The surface this binder covers is a helix and a neighboring loop on a DUF4376 domain-containing protein from Pasteurellaceae. Methionine, isoleucine, leucine and tyrosine side chains give the patch a greasy character, with charged and polar groups alongside them. The binder is a helical minibinder of 90 residues.

Target sequence: MYYFDKITCNFYPVEGAESCYPDVDFSQMKQVDEATFQRIINGDGARAADSDGNPILIPNAPSQYHIWNGEAWVISSAKQAELLNQQRQQIRTQINTKRDACVNGGVYVPEIGKWVDTDEKGRATLVEIKADFDLNGTQEANGEPRIFTLICADNTAQPLDFDKFRAVWNAAAKLKEGMFENAYMHKILLEQAENPLEYDWSIGWSQTYEDYKNEQTEK

Starting binder: SPGRRILSADDFREYLSLFSEDMSAEMGPMKRFLQQLAELSRASDDPAFQRRASRQAYLLAKYVRKLIDDGEVDPKDDESLRRWVERVFS

Computed backbone of the complex, before any changes:
Amino acid sequence: MYYFDKITCNFYPVEGAESCYPDVDFSQMKQVDEATFQRIINGDGARAADSDGNPILIPNAPSQYHIWNGEAWVISSAKQAELLNQQRQQIRTQINTKRDACVNGGVYVPEIGKWVDTDEKGRATLVEIKADFDLNGTQEANGEPRIFTLICADNTAQPLDFDKFRAVWNAAAKLKEGMFENAYMHKILLEQAENPLEYDWSIGWSQTYEDYKNEQTEK
Amino acid sequence: SPGRRILSADDFREYLSLFSEDMSAEMGPMKRFLQQLAELSRASDDPAFQRRASRQAYLLAKYVRKLIDDGEVDPKDDESLRRWVERVFS
Repeated sequence: MYYFDKITCNFYPVEGAESCYPDVDFSQMKQVDEATFQRIINGDGARAADSDGNPILIPNAPSQYHIWNGEAWVISSAKQAELLNQQRQQIRTQINTKRDACVNGGVYVPEIGKWVDTDEKGRATLVEIKADFDLNGTQEANGEPRIFTLICADNTAQPLDFDKFRAVWNAAAKLKEGMFENAYMHKILLEQAENPLEYDWSIGWSQTYEDYKNEQTEK
Repeated sequence: SPGRRILSADDFREYLSLFSEDMSAEMGPMKRFLQQLAELSRASDDPAFQRRASRQAYLLAKYVRKLIDDGEVDPKDDESLRRWVERVFS
């Protein structure tokens, strides 16, 4: 036999209860048999009390933001702001992940007809080439253009004079600026969305080299 | 409702009119985003894509109009616009 506390949903063995818990008032608690105790303790669900103070199982709460009102799980007014902020943070993380995938996903450079890598190594290579042109000029001592060979996203070698390098540099810079602006705009509109999970942030992202290759295969 | 339809060229021009020439520098990213949405919608022959671009344009225009109507932003005061940007992204 067990006492059931309808407020805490705790069980106390009746034998020795008063001596083990001298500050607990058992006079208002229902008593339940071993079979009821085992059914509630071992059952799938959350413990609750019915209107008579008897133990029952209810479905587990759908989320940490729900409270049981005696008939259903509901989101309290106090929890609504917390839920809204959690949903916004979830979507911001997805927006940032997409932004970074696009920034690192390559850029098409029309002036050379090739895709150029824009991941960390690709960007570092472009910074190194720019620094070399800045320090040493764009021409050899004999007046011939200085040429750097860039390995493009399709693994082909592309000779670049300064004019072609500048086109590559500008394309990579425009990609990064554009993707950061797009993420920024989506986060602004996300903050104003009544339902963050329904906010559609799918537009304005640049095609990646991987996207381009996948579209060619599907054709 | 306006957020569920494909916007016409006239609809995009109306939304762009929220960005006066005098304030375009401070609201530049928002104006550029709206211009990009108009370009993407016009270039597409996919109604689903055009609807997505139109929805984003509507949400941006609605937000900017609310800021102006509520007095949160004064489109003729560059410092007001700068403070607003800093509040939103602080």

At the start, binder helices 2, 3 and 4 meet the target's helix (E181 to Q192) and loop (Y199 to G204). Below, every residue numbered above 90 belongs to the target, and the rest belong to the binder. All structures and binding outcomes here are computed, not measured.

## Trial 1: M30I

Computationally, the binder carrying M30I compares unfavorably with the starting design. M30, on helix 2, rests against the target's M185, and the variant cannot be placed reliably. Isoleucine branches close to the backbone and may lack the reach this contact needs.

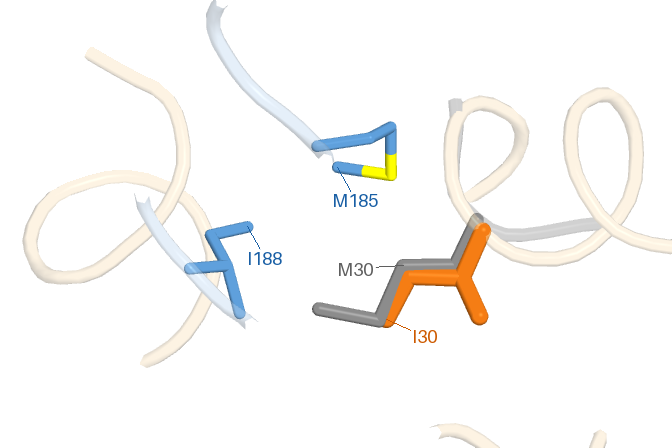
M30I overlaid on the earlier pose, with the old side chain gray, the new one orange, and target residues M185 and I188 blue. Each close-up shows one of several predicted models, with close polar atoms joined by dashes; a bond that most other predictions lack is treated as absent in the text.

## Trial 2: R32L

Relative to the start, R32L is predicted to disfavor complex formation. R32, on helix 2, forms a salt bridge with the target's E181. Leucine's placement is uncertain, but it has no charge to offer, which probably explains the loss.

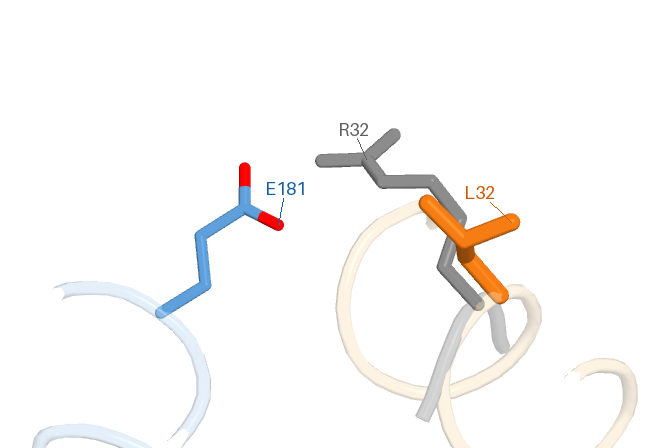
R32L beside the target's E181.

## Trial 3: L37D

The swap modeled here is L37D, and it appears to impair binding. L37, on helix 2, lies against I203 in the target's loop. No dependable arrangement emerges for the variant, plausibly because burying a charge against isoleucine is costly.

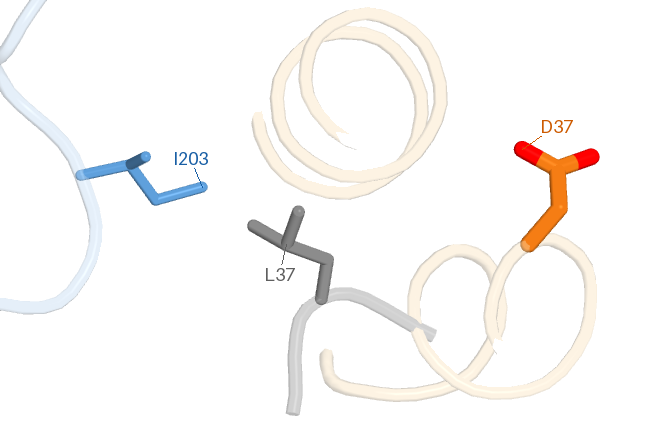
L37D overlaid on the earlier pose near the target's I203.

## Trial 4: Q56F

Carrying Q56F, the binder is expected to bind worse than the start. Q56, on helix 3, hydrogen-bonds to the target's Y199 and nestles against both Y199 and I203. The new contacts are unclear, but a phenylalanine side chain cannot supply that hydrogen bond.

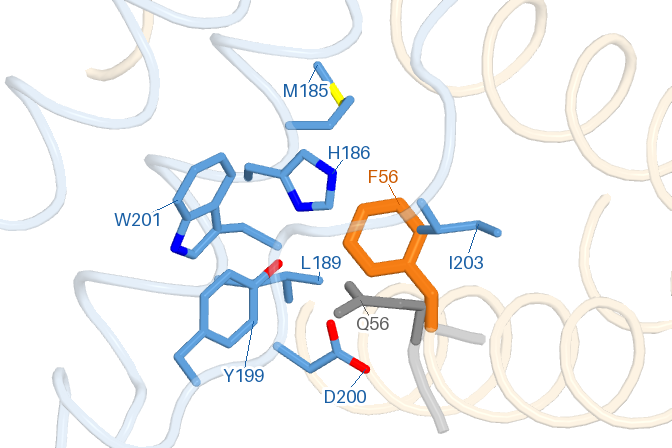
Q56F among target residues including L189, Y199, D200 and I203.

## Trial 5: L37Y/Q56R

Consider L37Y/Q56R: relative to the start, predicted affinity is lowered. Both original residues touch the target's I203, and Q56 also bonds to Y199. The longer replacements may crowd the loop, though without a trustworthy structure or separate tests, neither can be blamed alone.

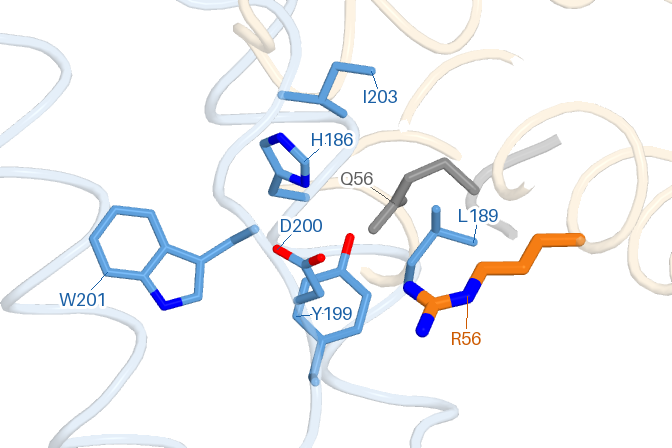
Q56R overlaid on the earlier pose near target residues including Y199, D200 and I203.

## Trial 6: L37W

For L37W, the computed verdict is destabilizing for binding. Tryptophan is hydrophobic, like the leucine that meets the target's I203, yet the variant finds no convincing fit. Greasiness alone seems insufficient here, and the double ring may be too bulky.

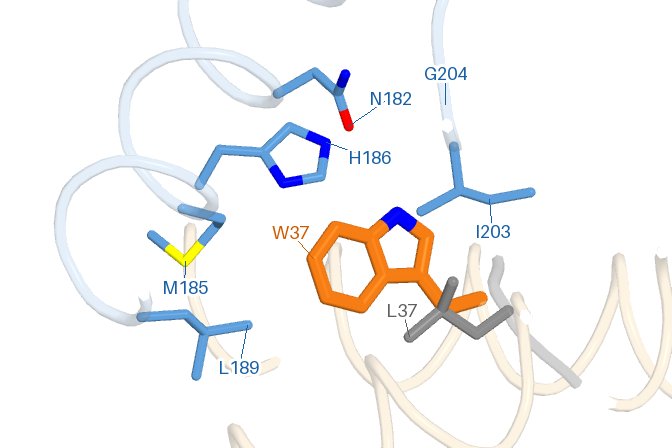
L37W among target residues including N182, M185, I203 and G204.

## Trial 7: Q36I/L37E

Computationally, Q36I/L37E compares unfavorably with the start. On helix 2, Q36 only grazes the target's G204, while L37 contacts I203. The new geometry is unresolved. An acid beside I203 may be unwelcome, as with L37D, but Q36I could also contribute.

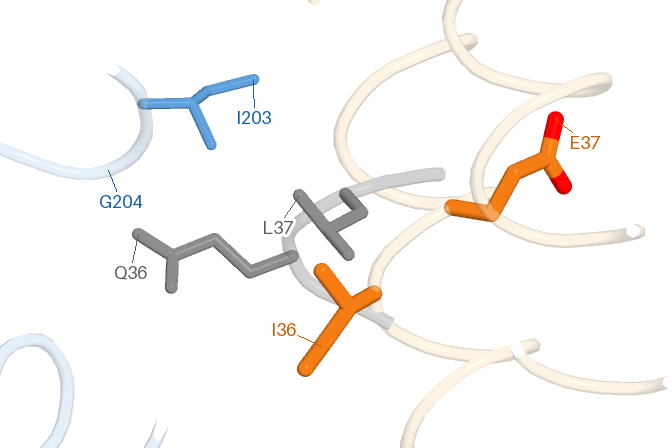
Q36I/L37E overlaid on the earlier pose beside the target's I203 and G204.

## Trial 8: L37F

Relative to the start, L37F seems to disfavor the modeled complex. Leucine's contact with the target's I203 gives way to an uncertain placement. With acids and aromatics both faring worse, this position appears to prefer a moderately sized aliphatic side chain.

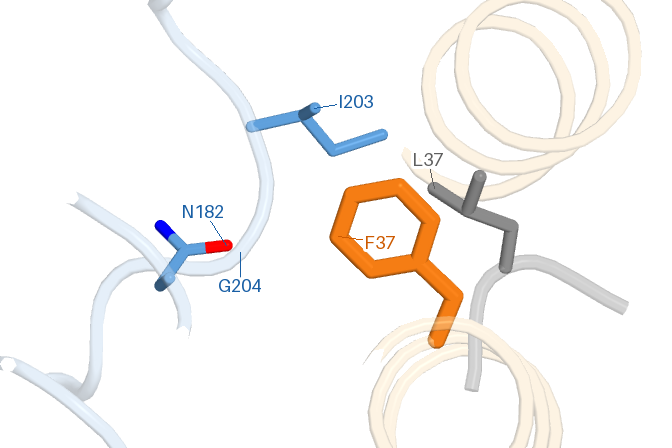
L37F near the target's N182, I203 and G204.

## Trial 9: Q36N/F49W

This trial models Q36N/F49W, which appears to impair binding. Q36 brushes the target's G204, and F49, on helix 3, leans on I203. Neither replacement can be located with confidence. Tryptophan may be too large, but its effect cannot be separated from that of Q36N.

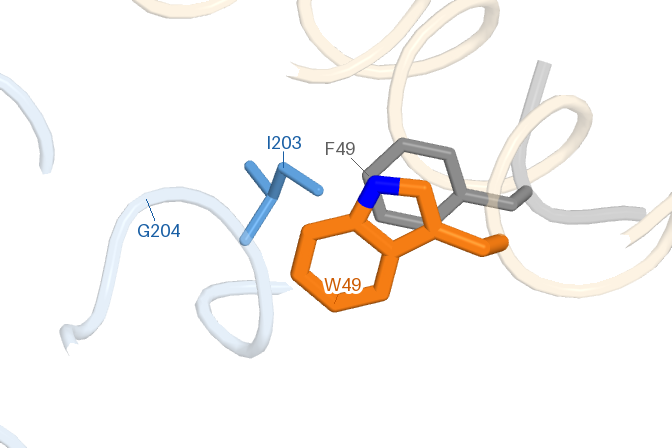
F49W beside the target's I203 and G204.

## Trial 10: F49M

Carrying F49M, the binder is predicted to bind better than the start, and it becomes the best design so far. F49 touches the target's I203, whereas M49 makes no consistent target contact, so the contacts do not explain the gain. A flexible chain may simply be easier to accommodate than a ring.

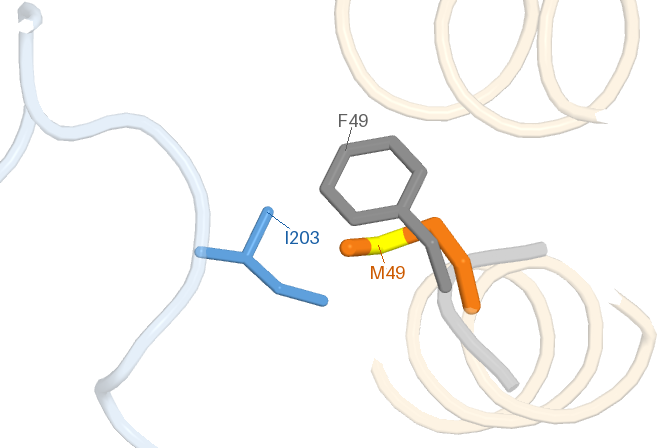
F49M near the target's I203.

## Trial 11: L60K/F89V

Consider L60K/F89V, added to F49M: predicted affinity drops sharply. L60, on helix 3, meets the target's L189, and F89, on helix 4, meets Y184. The variant has no reliable bound structure. A charge at one hydrophobic contact and a shortened side chain at another could both hurt.

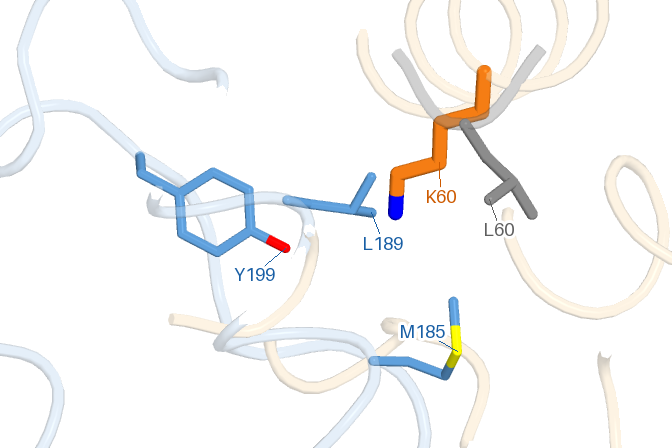
L60K overlaid on the earlier pose near the target's M185, L189 and Y199.

## Trial 12: R52L/Q56I

For R52L/Q56I, the computed verdict is strongly destabilizing for binding. In the best design so far, R52 on helix 3 forms a salt bridge with the target's D200 and a hydrogen bond to S202. Q56 bonds to Y199 and the D200 backbone while touching Y199 and I203.

Where the replacements sit is unclear, but neither side chain can make these polar links. Losing that hold on the loop is the likely cost.

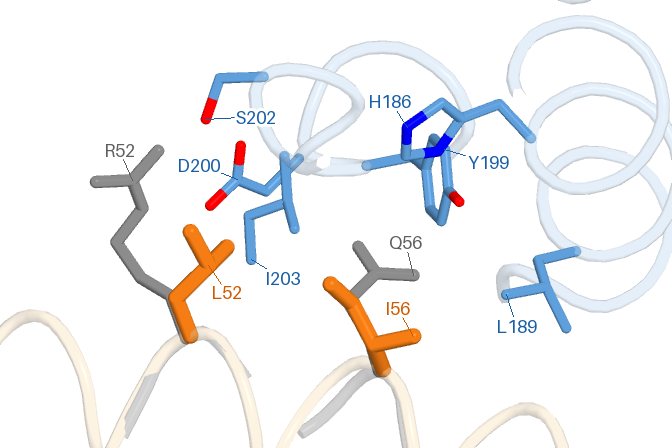
R52L/Q56I overlaid on the earlier pose near target residues including Y199, D200, S202 and I203.

## Trial 13: R32N

Computationally, R32N compares very unfavorably with the best design so far. Arginine pairs with the target's E181, while the asparagine variant settles into no clear position. Asparagine is polar but short and neutral. Together with R32L, this suggests that the site needs positive charge, reach or both.

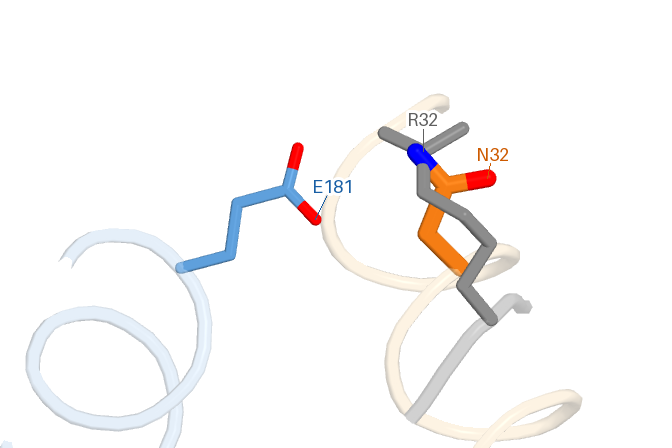
R32N beside the target's E181.

## Trial 14: M30F

Relative to the best design so far, M30F is predicted to favor complex formation, and it is kept alongside F49M. Methionine contacts the target's M185, while phenylalanine spans M185 and I188. The ring seems to cover more of this hydrophobic helix face, consistent with the idea that isoleucine falls short.

The interface also shifts elsewhere. Binder residues P29, V88 and F89 gain contacts with the target's Y184, E191 and K187, respectively. Q56 and L59 stop packing against Y199, and Q56 loses its bond to the D200 backbone.

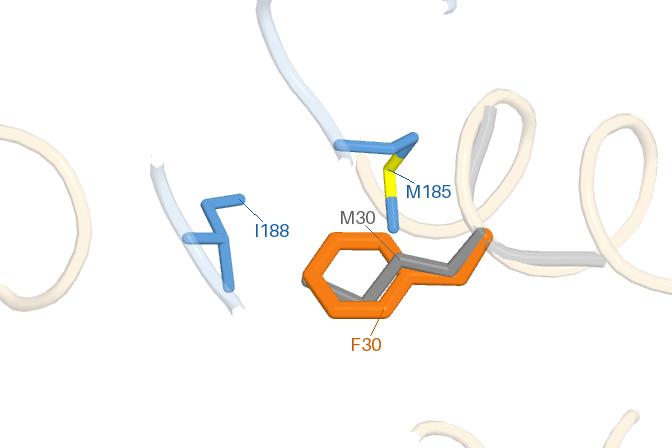
M30F beside the target's M185 and I188.

## Trial 15: Y63L/F89L

The pair modeled here is Y63L/F89L, and it appears to enhance binding greatly. Both swaps carry forward. On helix 3, Y63 touches the target's I188 and Q192, while L63 keeps only Q192. On helix 4, L89 retains phenylalanine's contacts with K187 and I188 and adds Y184.

Smaller side chains may let the binder seat more comfortably around I188, but this trial alone cannot divide the credit.

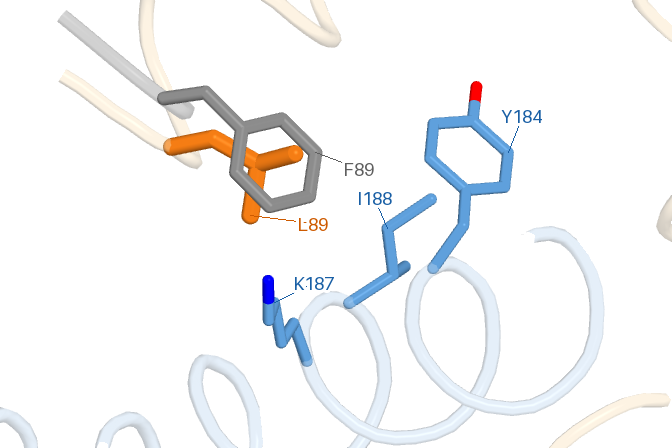
F89L beside the target's Y184, K187 and I188.

## Trial 16: L89F

Carrying L89F, the binder is expected to bind much like the best design so far, so L89 stays. Either side chain contacts the target's Y184, K187 and I188. Because this reversal leaves Y63L in place and preserves the gain, it points to Y63L as the main source of the previous improvement.

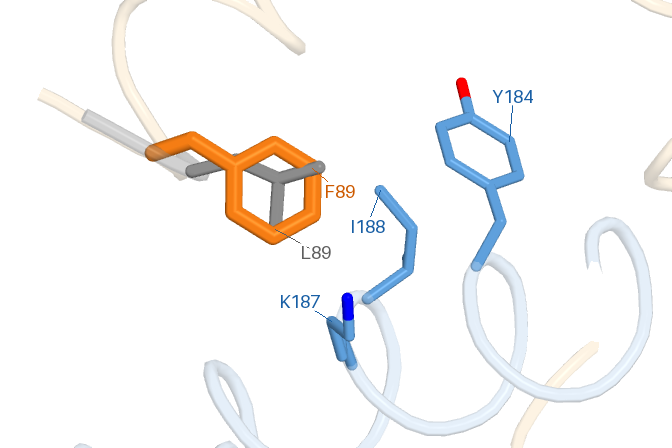
L89F beside the target's Y184, K187 and I188.

## Trial 17: A53V/L89F

Consider A53V/L89F: predicted affinity is essentially unchanged, and the pair is not kept. Position 53, on helix 3, only skims the target's I203 as either alanine or valine. F89 touches K187 and I188 but misses Y184.

Elsewhere, the binder's Q36 loses a hydrogen bond to the G204 backbone, and L37 and L40 lose contact with I203. Fewer contacts need not mean weaker predicted binding.

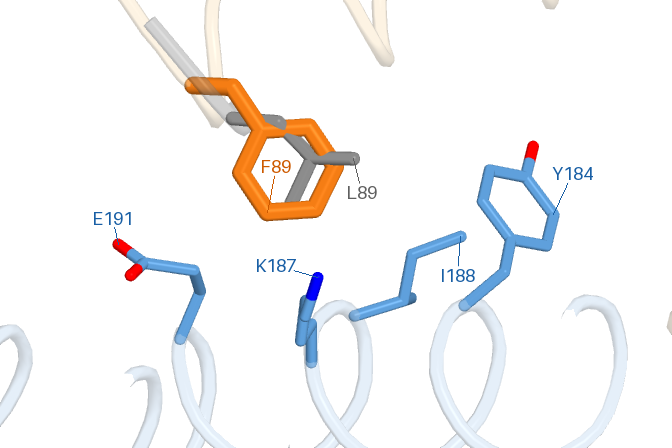
L89F near the target's Y184, K187, I188 and E191.

## The best design

The best design overall carries M30F/F49M/Y63L/F89L and is predicted to bind far better than the start. In its confidently modeled interface, M49 does touch the target's I203, and Q56 again bonds to the D200 backbone.

Final binder: SPGRRILSADDFREYLSLFSEDMSAEMGPFKRFLQQLAELSRASDDPAMQRRASRQAYLLAKLVRKLIDDGEVDPKDDESLRRWVERVLS

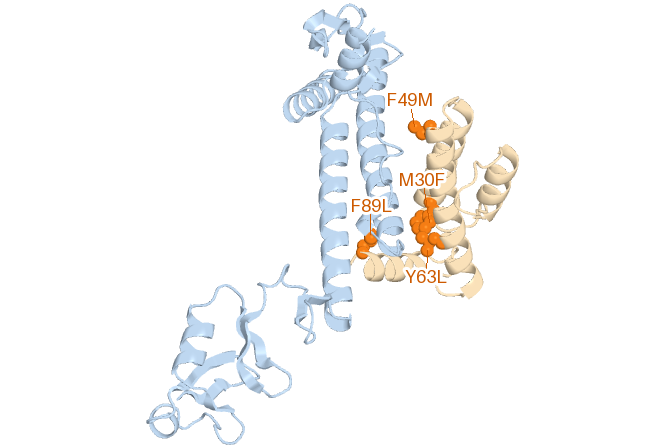
The final complex, with the target pale blue, the binder pale orange, and side chains that differ from the start shown as orange spheres.

## What this target wants

Along the target's helix, the predictions favor hydrophobic side chains of well-matched size. The binder's F30 covers M185 and I188, with F33 also against M185. Leucine is preferred to tyrosine at position 63, beside Q192, and either leucine or phenylalanine serves at 89. Near the loop's I203, the models favor leucine at 37 and methionine at 49.

They also favor keeping the binder's polar links: R32 to the target's E181, R52 to S202, and Q56 to Y199 and the D200 backbone.

The predictions argue against isoleucine at 30, leucine or asparagine at 32, aspartate or large rings at 37, and phenylalanine at 56. Removing R52, putting tryptophan at 49 or placing a charge at 60 also looks risky, though that evidence comes only from paired swaps.